The target is a bacterial thioredoxin domain-containing protein: MKNYIFIISLILISCEESKIDFMEVNANDIKNEINKFKGEKSVLVNYWATNCSPCIDEFPMIMDLSLKYEDNLKVFFVSNDWLEDKKKALKFLNSQNVEGLSFLKNQKDNDFINQTNENWSGALPFTIVFGKQSGNVVDFWEGKASKKRFIRGINIGINEGE

The starting design is an 87-residue minibinder: GDVVRRYHFPLPKDDDRDAVRRVLAEFFEGDGLPDPAHIELEAVLTPDGRPRYFFAAALDEDGEVLEMVMITQEQFDELLAALRAAA

Predicted complex (target, then binder):
């Protein structure tokens, strides 16, 4: 019996399919998505852009924290890139292994800033933490921040009402 | 805005660390915790000096956070007293 096992070289066509649902949104759309986690998880929202070096610098640390706290924390990233730069923003999100829902601002800057948080100047990066129980803002900060600053905000959000 | 008060304690490498480790194990997820080089306690105060939040952080030799937990004021006072006594 001659069994010719032809090792067929499977040409693996690397189909880079995005695992990101990258939605164009206004500030109210983001609030509606955050509200879905009320009573279940704290939500951290990070506002960034591809041309923001301090945003890019802190991004891997935020990803690590999102995994560490995933049982009690949902992290959303909101790109403030122009709509014409959507592909560039998506490429960066994929490079960071972001999965699931992510957002691209589609609203005039002043309206987006004012409807997002009254204490926000519009400077990037910007981070807001929503409490696990209330779904209300419990912490926020402007600018690049340390891991310790992020963990403090996350703990405030996760332990709200305890 | 709020004010953060920090209390920083280097941990001795050449002393008996078992008693300090037993105290820390009550507050951190102890079995997986790497050997901390420092402990930092934080009290977050309102502008008028009232406490709001308390934290204990285990840090490595580079000052990076290994673990950080939110604790009660009673736990903070207990930890602070224990760390001062061991210093």
């Amino acid at each position: 019996m001659k069994n010719y096992i032809f090792i067929i070289s499977l040409i693996l066509i690397s189909c880079e399919e995005s695992k990101i649902d990258f939605m164009e949104v206004n500030a109210n759309d983001i609030k509606n998505e955050i509200n879905k986690f009320k009573g279940e998880k704290s939500v951290l929202v990070n506002y960034w852009a591809t041309n923001c070096s301090p945003c890019i610098d802190e991004f891997p640390m935020i990803m690590d924290l999102s995994l560490k706290y995933e049982d009690n924390l949902k992290v959303f990233f909101v790109s403030n890139d122009w709509l014409e730069d959507k592909k560039k923003a998506l490429k960066f999100l994929n490079s960071q292994n972001v999965e699931g829902l992510s957002f691209l601002k589609n609203q005039k800057d002043n309206d987006f800033i004012n409807q997002t948080n009254e204490n926000w100047s519009g400077a990037l990066p910007f981070t807001i933490v929503f409490g696990k129980q209330s779904g209300n803002v419990v912490d926020f900060w402007e600018g690049k921040a340390s891991k310790k600053r992020f963990i403090r905000g996350i703990n405030i959000g996760i332990n709200e009402g305890e | 805005g709020d004010v953060v008060r920090r209390y920083h304690f280097p941990l001795p490498k050449d002393d008996d660390r078992d008693a300090v480790r037993r105290v820390l194990a009550e507050f951190f997820e102890g079995d997986g915790l790497p050997d901390p080089a420092h402990i930092e306690l934080e009290a977050v105060l309102t502008p008028d000096g009232r406490p709001r939040y308390f934290f204990a952080a285990a840090l490595d030799e580079d000052g990076e956070v290994l673990e950080m937990v939110m604790i009660t004021q009673e736990q903070f006072d207990e930890l602070l007293a224990a760390l001062r006594a061991a210093a």

The site is mostly helical. The target's Lys148 and Arg152 supply positive charge, Ile151 and Ile156 offer nonpolar surface, and Asn155 and Asn159 add polar side chains, with a strand running from Val138 to Phe140 nearby. The binder faces the helix with its beta strands: Glu40 and Glu42 form salt bridges, while Tyr53, Phe55, Met68 and Met70 provide packing.

Nothing here has been tested at the bench, so every structure and every effect on binding is a model's prediction. Each round mutates the best design so far, which we call the reference.

## Round 1: A57W

Versus the reference, here the starting design, A57W is predicted to bind better. Ala57, on the binder's third strand, has no consistent contact with the target. Tryptophan reaches across to Lys148, Ile151 and Arg152, while the binder's Met68 trades Lys148 and Arg152 for Asn155. Lysine and arginine have long hydrocarbon stems beneath their charged tips, so a broad aromatic ring probably suits them as well as it suits the isoleucine. A57W joins the reference.

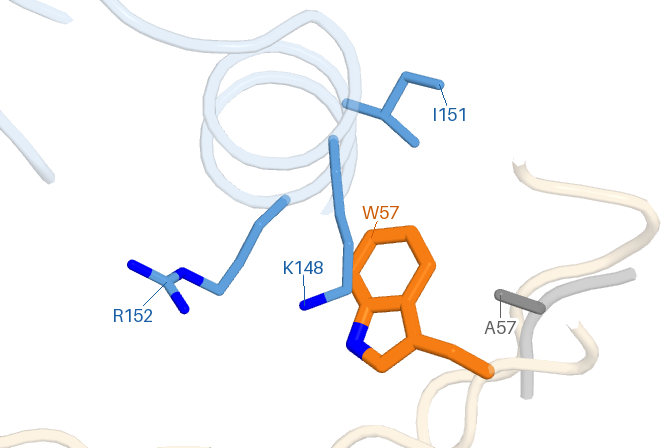
A57W, with the old side chain in gray, the new one in orange, and the target's Lys148, Ile151 and Arg152 in blue. Each close-up shows one of several predicted models, with close polar atoms joined by dashes; the text counts only contacts that most of the models share.

## Round 2: E42D

With E42D in the binder, the computed verdict on binding is steady. Glu42, on the second strand, forms salt bridges with the target's Lys148 and Arg152. Aspartate, one carbon shorter, holds on to Lys148 but lets go of Arg152. Keeping an acid here seems to matter more than its exact reach. The reference keeps Glu42.

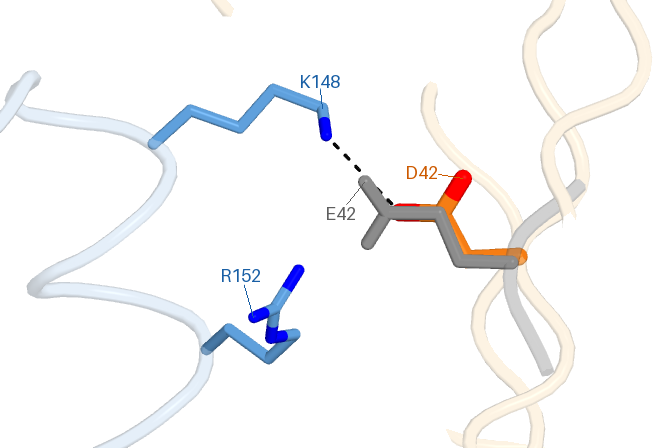
E42D beside the target's Lys148 and Arg152.

## Round 3: E40S and E42K

Our model estimates that E40S and E42K together sharply diminish binding. Both second-strand glutamates pair with the target's Lys148, and Glu42 also pairs with Arg152. With one made neutral and the other positive, the model cannot place the binder reliably. Lost attraction and added repulsion are the likely causes, though this round cannot divide the blame. Neither mutation is kept.

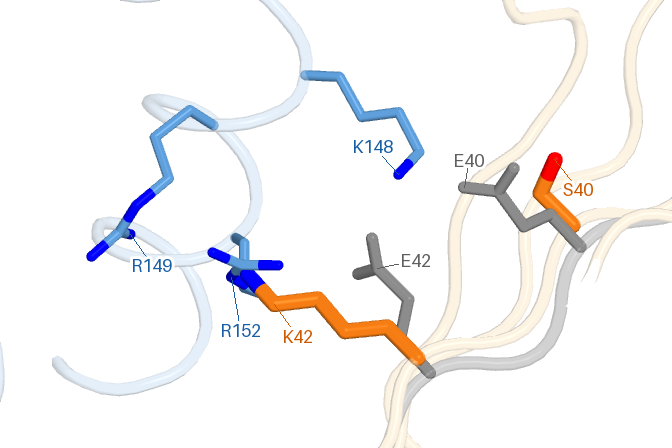
E40S and E42K laid onto the reference's pose, with the target's Lys148, Arg149 and Arg152.

## Round 4: V44Q and M68Q

Should the binder carry V44Q and M68Q, its affinity for the target is expected to fall steeply. In the reference, Val44 on the second strand only grazes the target's Arg152, and Met68 on the fourth rests against Asn155. The double mutant has no dependable docked position. Polar amides may fit poorly on this largely nonpolar face, but either mutation could be responsible, and both are dropped.

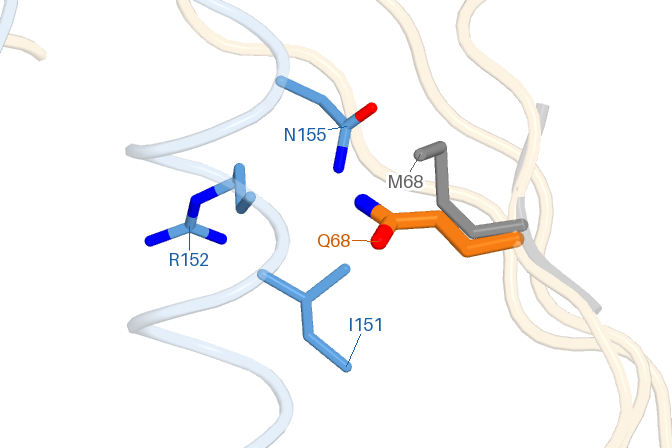
M68Q laid onto the reference's pose, near the target's Ile151, Arg152 and Asn155.

## Round 5: G1S and Y53F

Against the reference, the design with G1S and Y53F is predicted to bind better. At the binder's N-terminus, where glycine made no lasting contact, serine brushes the target's Phe140. On the third strand, Phe53 keeps tyrosine's contact with Ile156 and adds Asn159, and the binder's Phe55 picks up Asn155. Removing the hydroxyl may let the ring settle more closely against the helix, although the serine could also contribute. Both mutations carry forward.

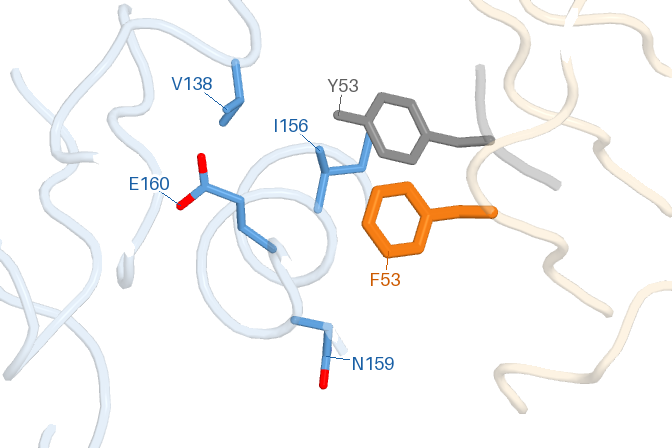
Y53F with the target's Val138, Ile156, Asn159 and Glu160.

## Round 6: F53L

For F53L, the modelled verdict is essentially no change in binding. Leucine lies against the target's Ile156 and Asn159 just as phenylalanine does, though the binder's Phe55 loses touch with Ile156. Position 53 appears to be served by nonpolar bulk, with or without a ring. Phe53 stays.

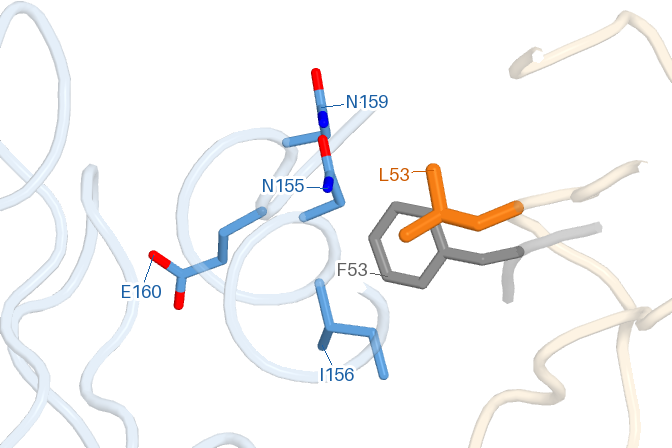
F53L with the target's Asn155, Ile156, Asn159 and Glu160.

## Round 7: W57S

The model estimates that W57S diminishes binding. Serine is too short to replace tryptophan's contacts with the target's Lys148, Ile151 and Arg152. The binder's Met68 returns to Arg152, but other contacts slip: Val4 leaves Arg152, Glu42 loses its salt bridge to Lys148, and Phe53 leaves Asn159. The large ring may therefore steady the interface beyond its own patch. Trp57 remains.

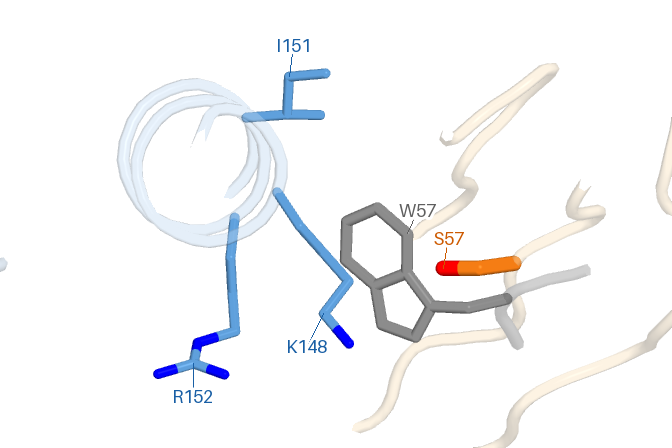
W57S facing the target's Lys148, Ile151 and Arg152.

## Round 8: R52N and F55P

If the binder carries R52N and F55P, its predicted affinity falls. Both positions are on the third strand. Arg52 lightly touches the target's Val138 and Ile156, a contact that asparagine gives up. Phe55 covers Arg152, Asn155 and Ile156, whereas proline only skims Arg152.

Elsewhere, the binder's Phe53 gains Glu160 and Met70 gains Ile156, while Val4 loses Arg152. Proline is the natural suspect, since it removes the aromatic ring and lacks the backbone NH that strands use to pair, but its effect is not isolated here. The reference is unchanged.

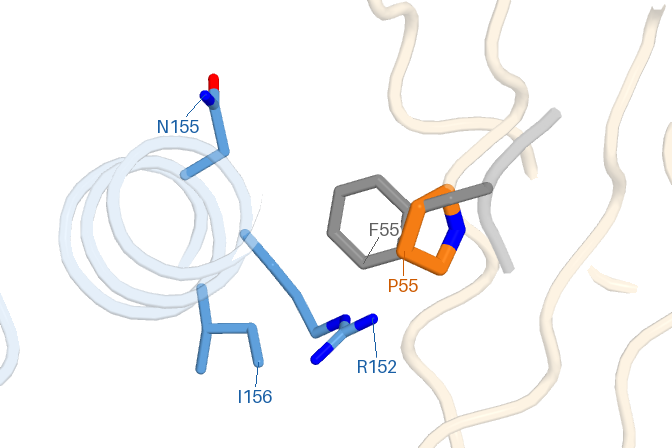
F55P with the target's Arg152, Asn155 and Ile156.

## Round 9: R6S and W57E

Compared with the reference, the R6S and W57E variant is predicted to bind worse. Arg6, on the first strand, sits close to the like charges of the target's Lys148 and Arg152, and serine withdraws from both. Glu57 touches Lys148 without forming a salt bridge and gives up tryptophan's contacts with Ile151 and Arg152.

The binder's Met68 again moves onto Arg152, while Phe53 loses Asn159 and Phe55 loses Asn155. Given round 7, the missing tryptophan plausibly outweighs any relief from repulsion, leaving the value of R6S alone unknown. Neither is adopted.

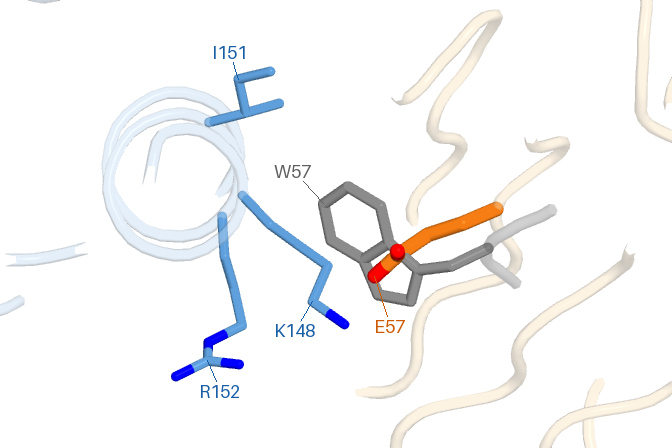
W57E beside the target's Lys148, Ile151 and Arg152.

## Round 10: F55D

The computed verdict on F55D is much weaker binding. Aspartate does form a salt bridge with the target's Arg152, but it abandons phenylalanine's contacts with Asn155 and Ile156, and the binder shifts position.

In the new arrangement, the binder's Phe53 meets Arg152, Glu64 pairs with Lys147, and Val65 makes a backbone hydrogen bond to the target's Lys68. Meanwhile Val4, Arg6 and Glu42 all part from Arg152. An opposite charge is apparently a poor substitute for a ring that fits the helix. Phe55 stays.

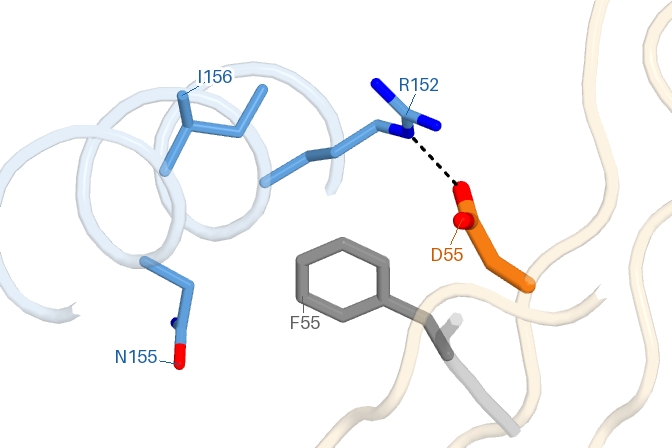
F55D with the target's Arg152, Asn155 and Ile156.

## Round 11: E40D

By the model's estimate, E40D boosts binding. Glutamate and aspartate at this second-strand position both form a salt bridge with the target's Lys148. The visible difference lies elsewhere, as the binder's Arg6 is no longer close to Arg152. That may ease repulsion, and a shorter acid has less flexibility to lose on docking, but the contacts do not settle the cause. E40D enters the reference.

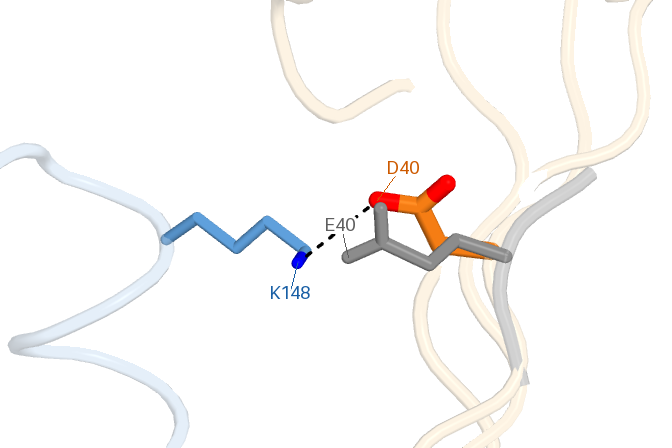
E40D next to the target's Lys148.

## Round 12: E42R

Should the binder carry E42R, its affinity is predicted to plunge. Glu42 pairs with the target's Lys148 and Arg152 and also nestles against the latter. Arginine brings a positive charge to that spot, and no reliable complex emerges. With aspartate tolerated and the lysine-containing variant of round 3 faring as badly as this one, charge is the simplest explanation. Glu42 is retained.

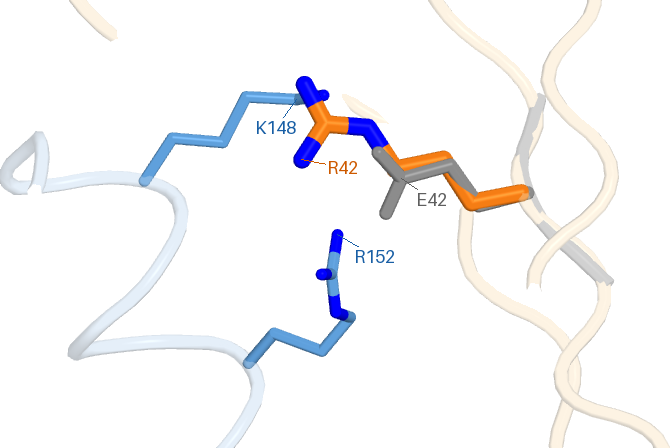
E42R laid onto the reference's pose, facing the target's Lys148 and Arg152.

## Round 13: F55K

Versus the reference, F55K is expected to bind far worse. It swaps the ring that spans the target's Arg152, Asn155 and Ile156 for a flexible, charged chain, and the model is left unsure where the binder sits. Repulsion from Arg152 may contribute, but aspartate also does badly here, which points to lost nonpolar packing as the shared problem. The mutation is discarded.

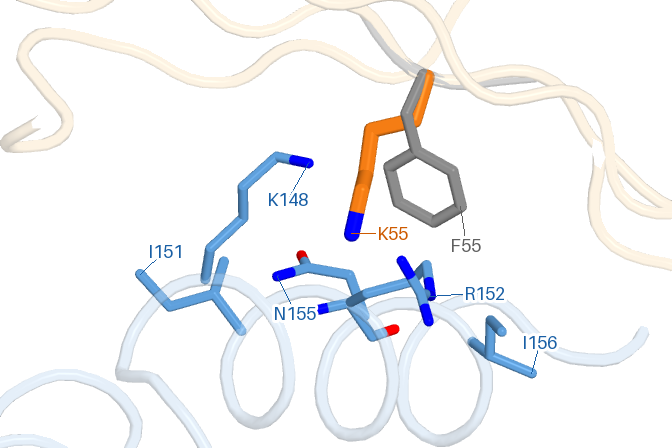
F55K laid onto the reference's pose, with the target's Lys148, Ile151, Arg152, Asn155 and Ile156.

## Round 14: F55Y

With F55Y, the modelled verdict is much worse binding. Tyrosine adds only a hydroxyl to the ring lying on the target's Arg152, Asn155 and Ile156, yet the variant has no trustworthy binding geometry. That leaves no new contacts to explain the result. Perhaps the space is too snug for the hydroxyl, or buries it without a hydrogen-bond partner. The reference keeps Phe55.

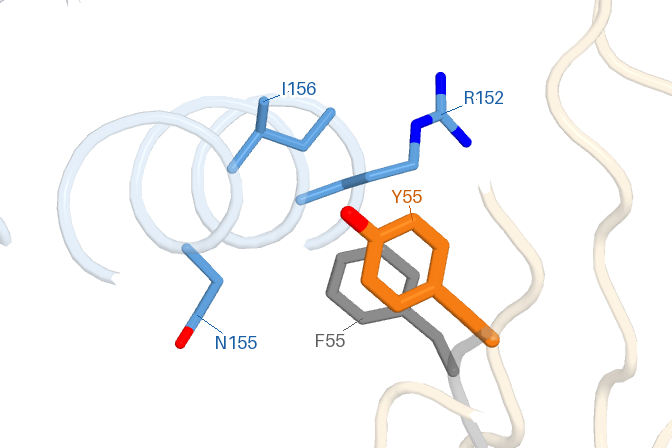
F55Y with the target's Arg152, Asn155 and Ile156.

## Round 15: D2N

Our model estimates that D2N strengthens binding. Asp2, in the binder's N-terminal loop, makes only glancing contact with the target's Val138. Asparagine forms a hydrogen bond to that residue's backbone. Its amide is about the same size as aspartate's carboxylate but can donate a hydrogen bond, which likely suits the target's strand. Shedding a negative charge near the target's Asp139 may also help. D2N is kept.

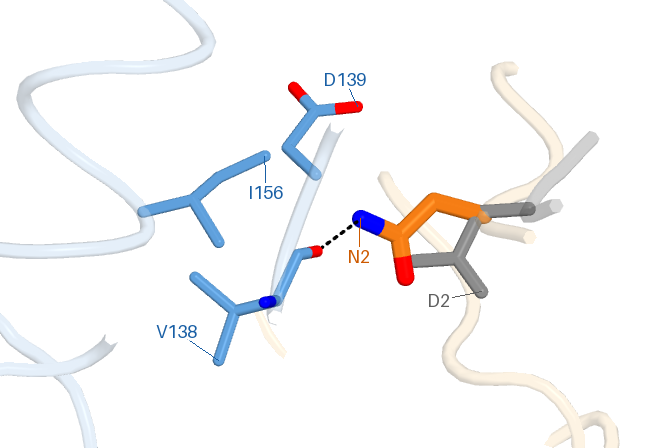
D2N with the target's Val138, Asp139 and Ile156.

## What this target wants

The best design overall carries G1S, D2N, E40D, Y53F and A57W. It is predicted to bind far better than the starting design, with a confidently modelled interface.

Its sequence is: SNVVRRYHFPLPKDDDRDAVRRVLAEFFEGDGLPDPAHIDLEAVLTPDGRPRFFFAWALDEDGEVLEMVMITQEQFDELLAALRAAA

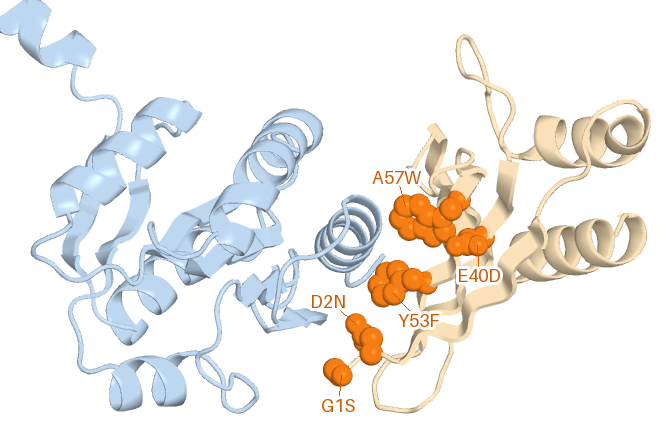
The whole final complex, with the target in pale blue, the binder in pale orange, and side chains that differ from the start as orange spheres.

The predictions favor a nonpolar third strand laid against the target's helix. That means tryptophan at binder position 57 over Lys148, Ile151 and Arg152, and phenylalanine at 55 over Arg152, Asn155 and Ile156. Position 53, against Ile156 and Asn159, accepts phenylalanine or leucine. Val44, Met68 and Met70 extend this surface, though none was tested alone.

Alongside that packing, the model prefers acids facing the target's Lys148 and Arg152: aspartate at binder position 40 and either acid at 42. At the N-terminus it favors asparagine at 2 to hydrogen-bond with the backbone of Val138. Ser1 rests on Phe140, but its own contribution is unresolved.

The predictions argue against positive charge at 42, a small side chain at 57, and glutamines at 44 and 68 together. Position 55 looks least forgiving, since every replacement tried there, even tyrosine, comes with weaker predicted binding.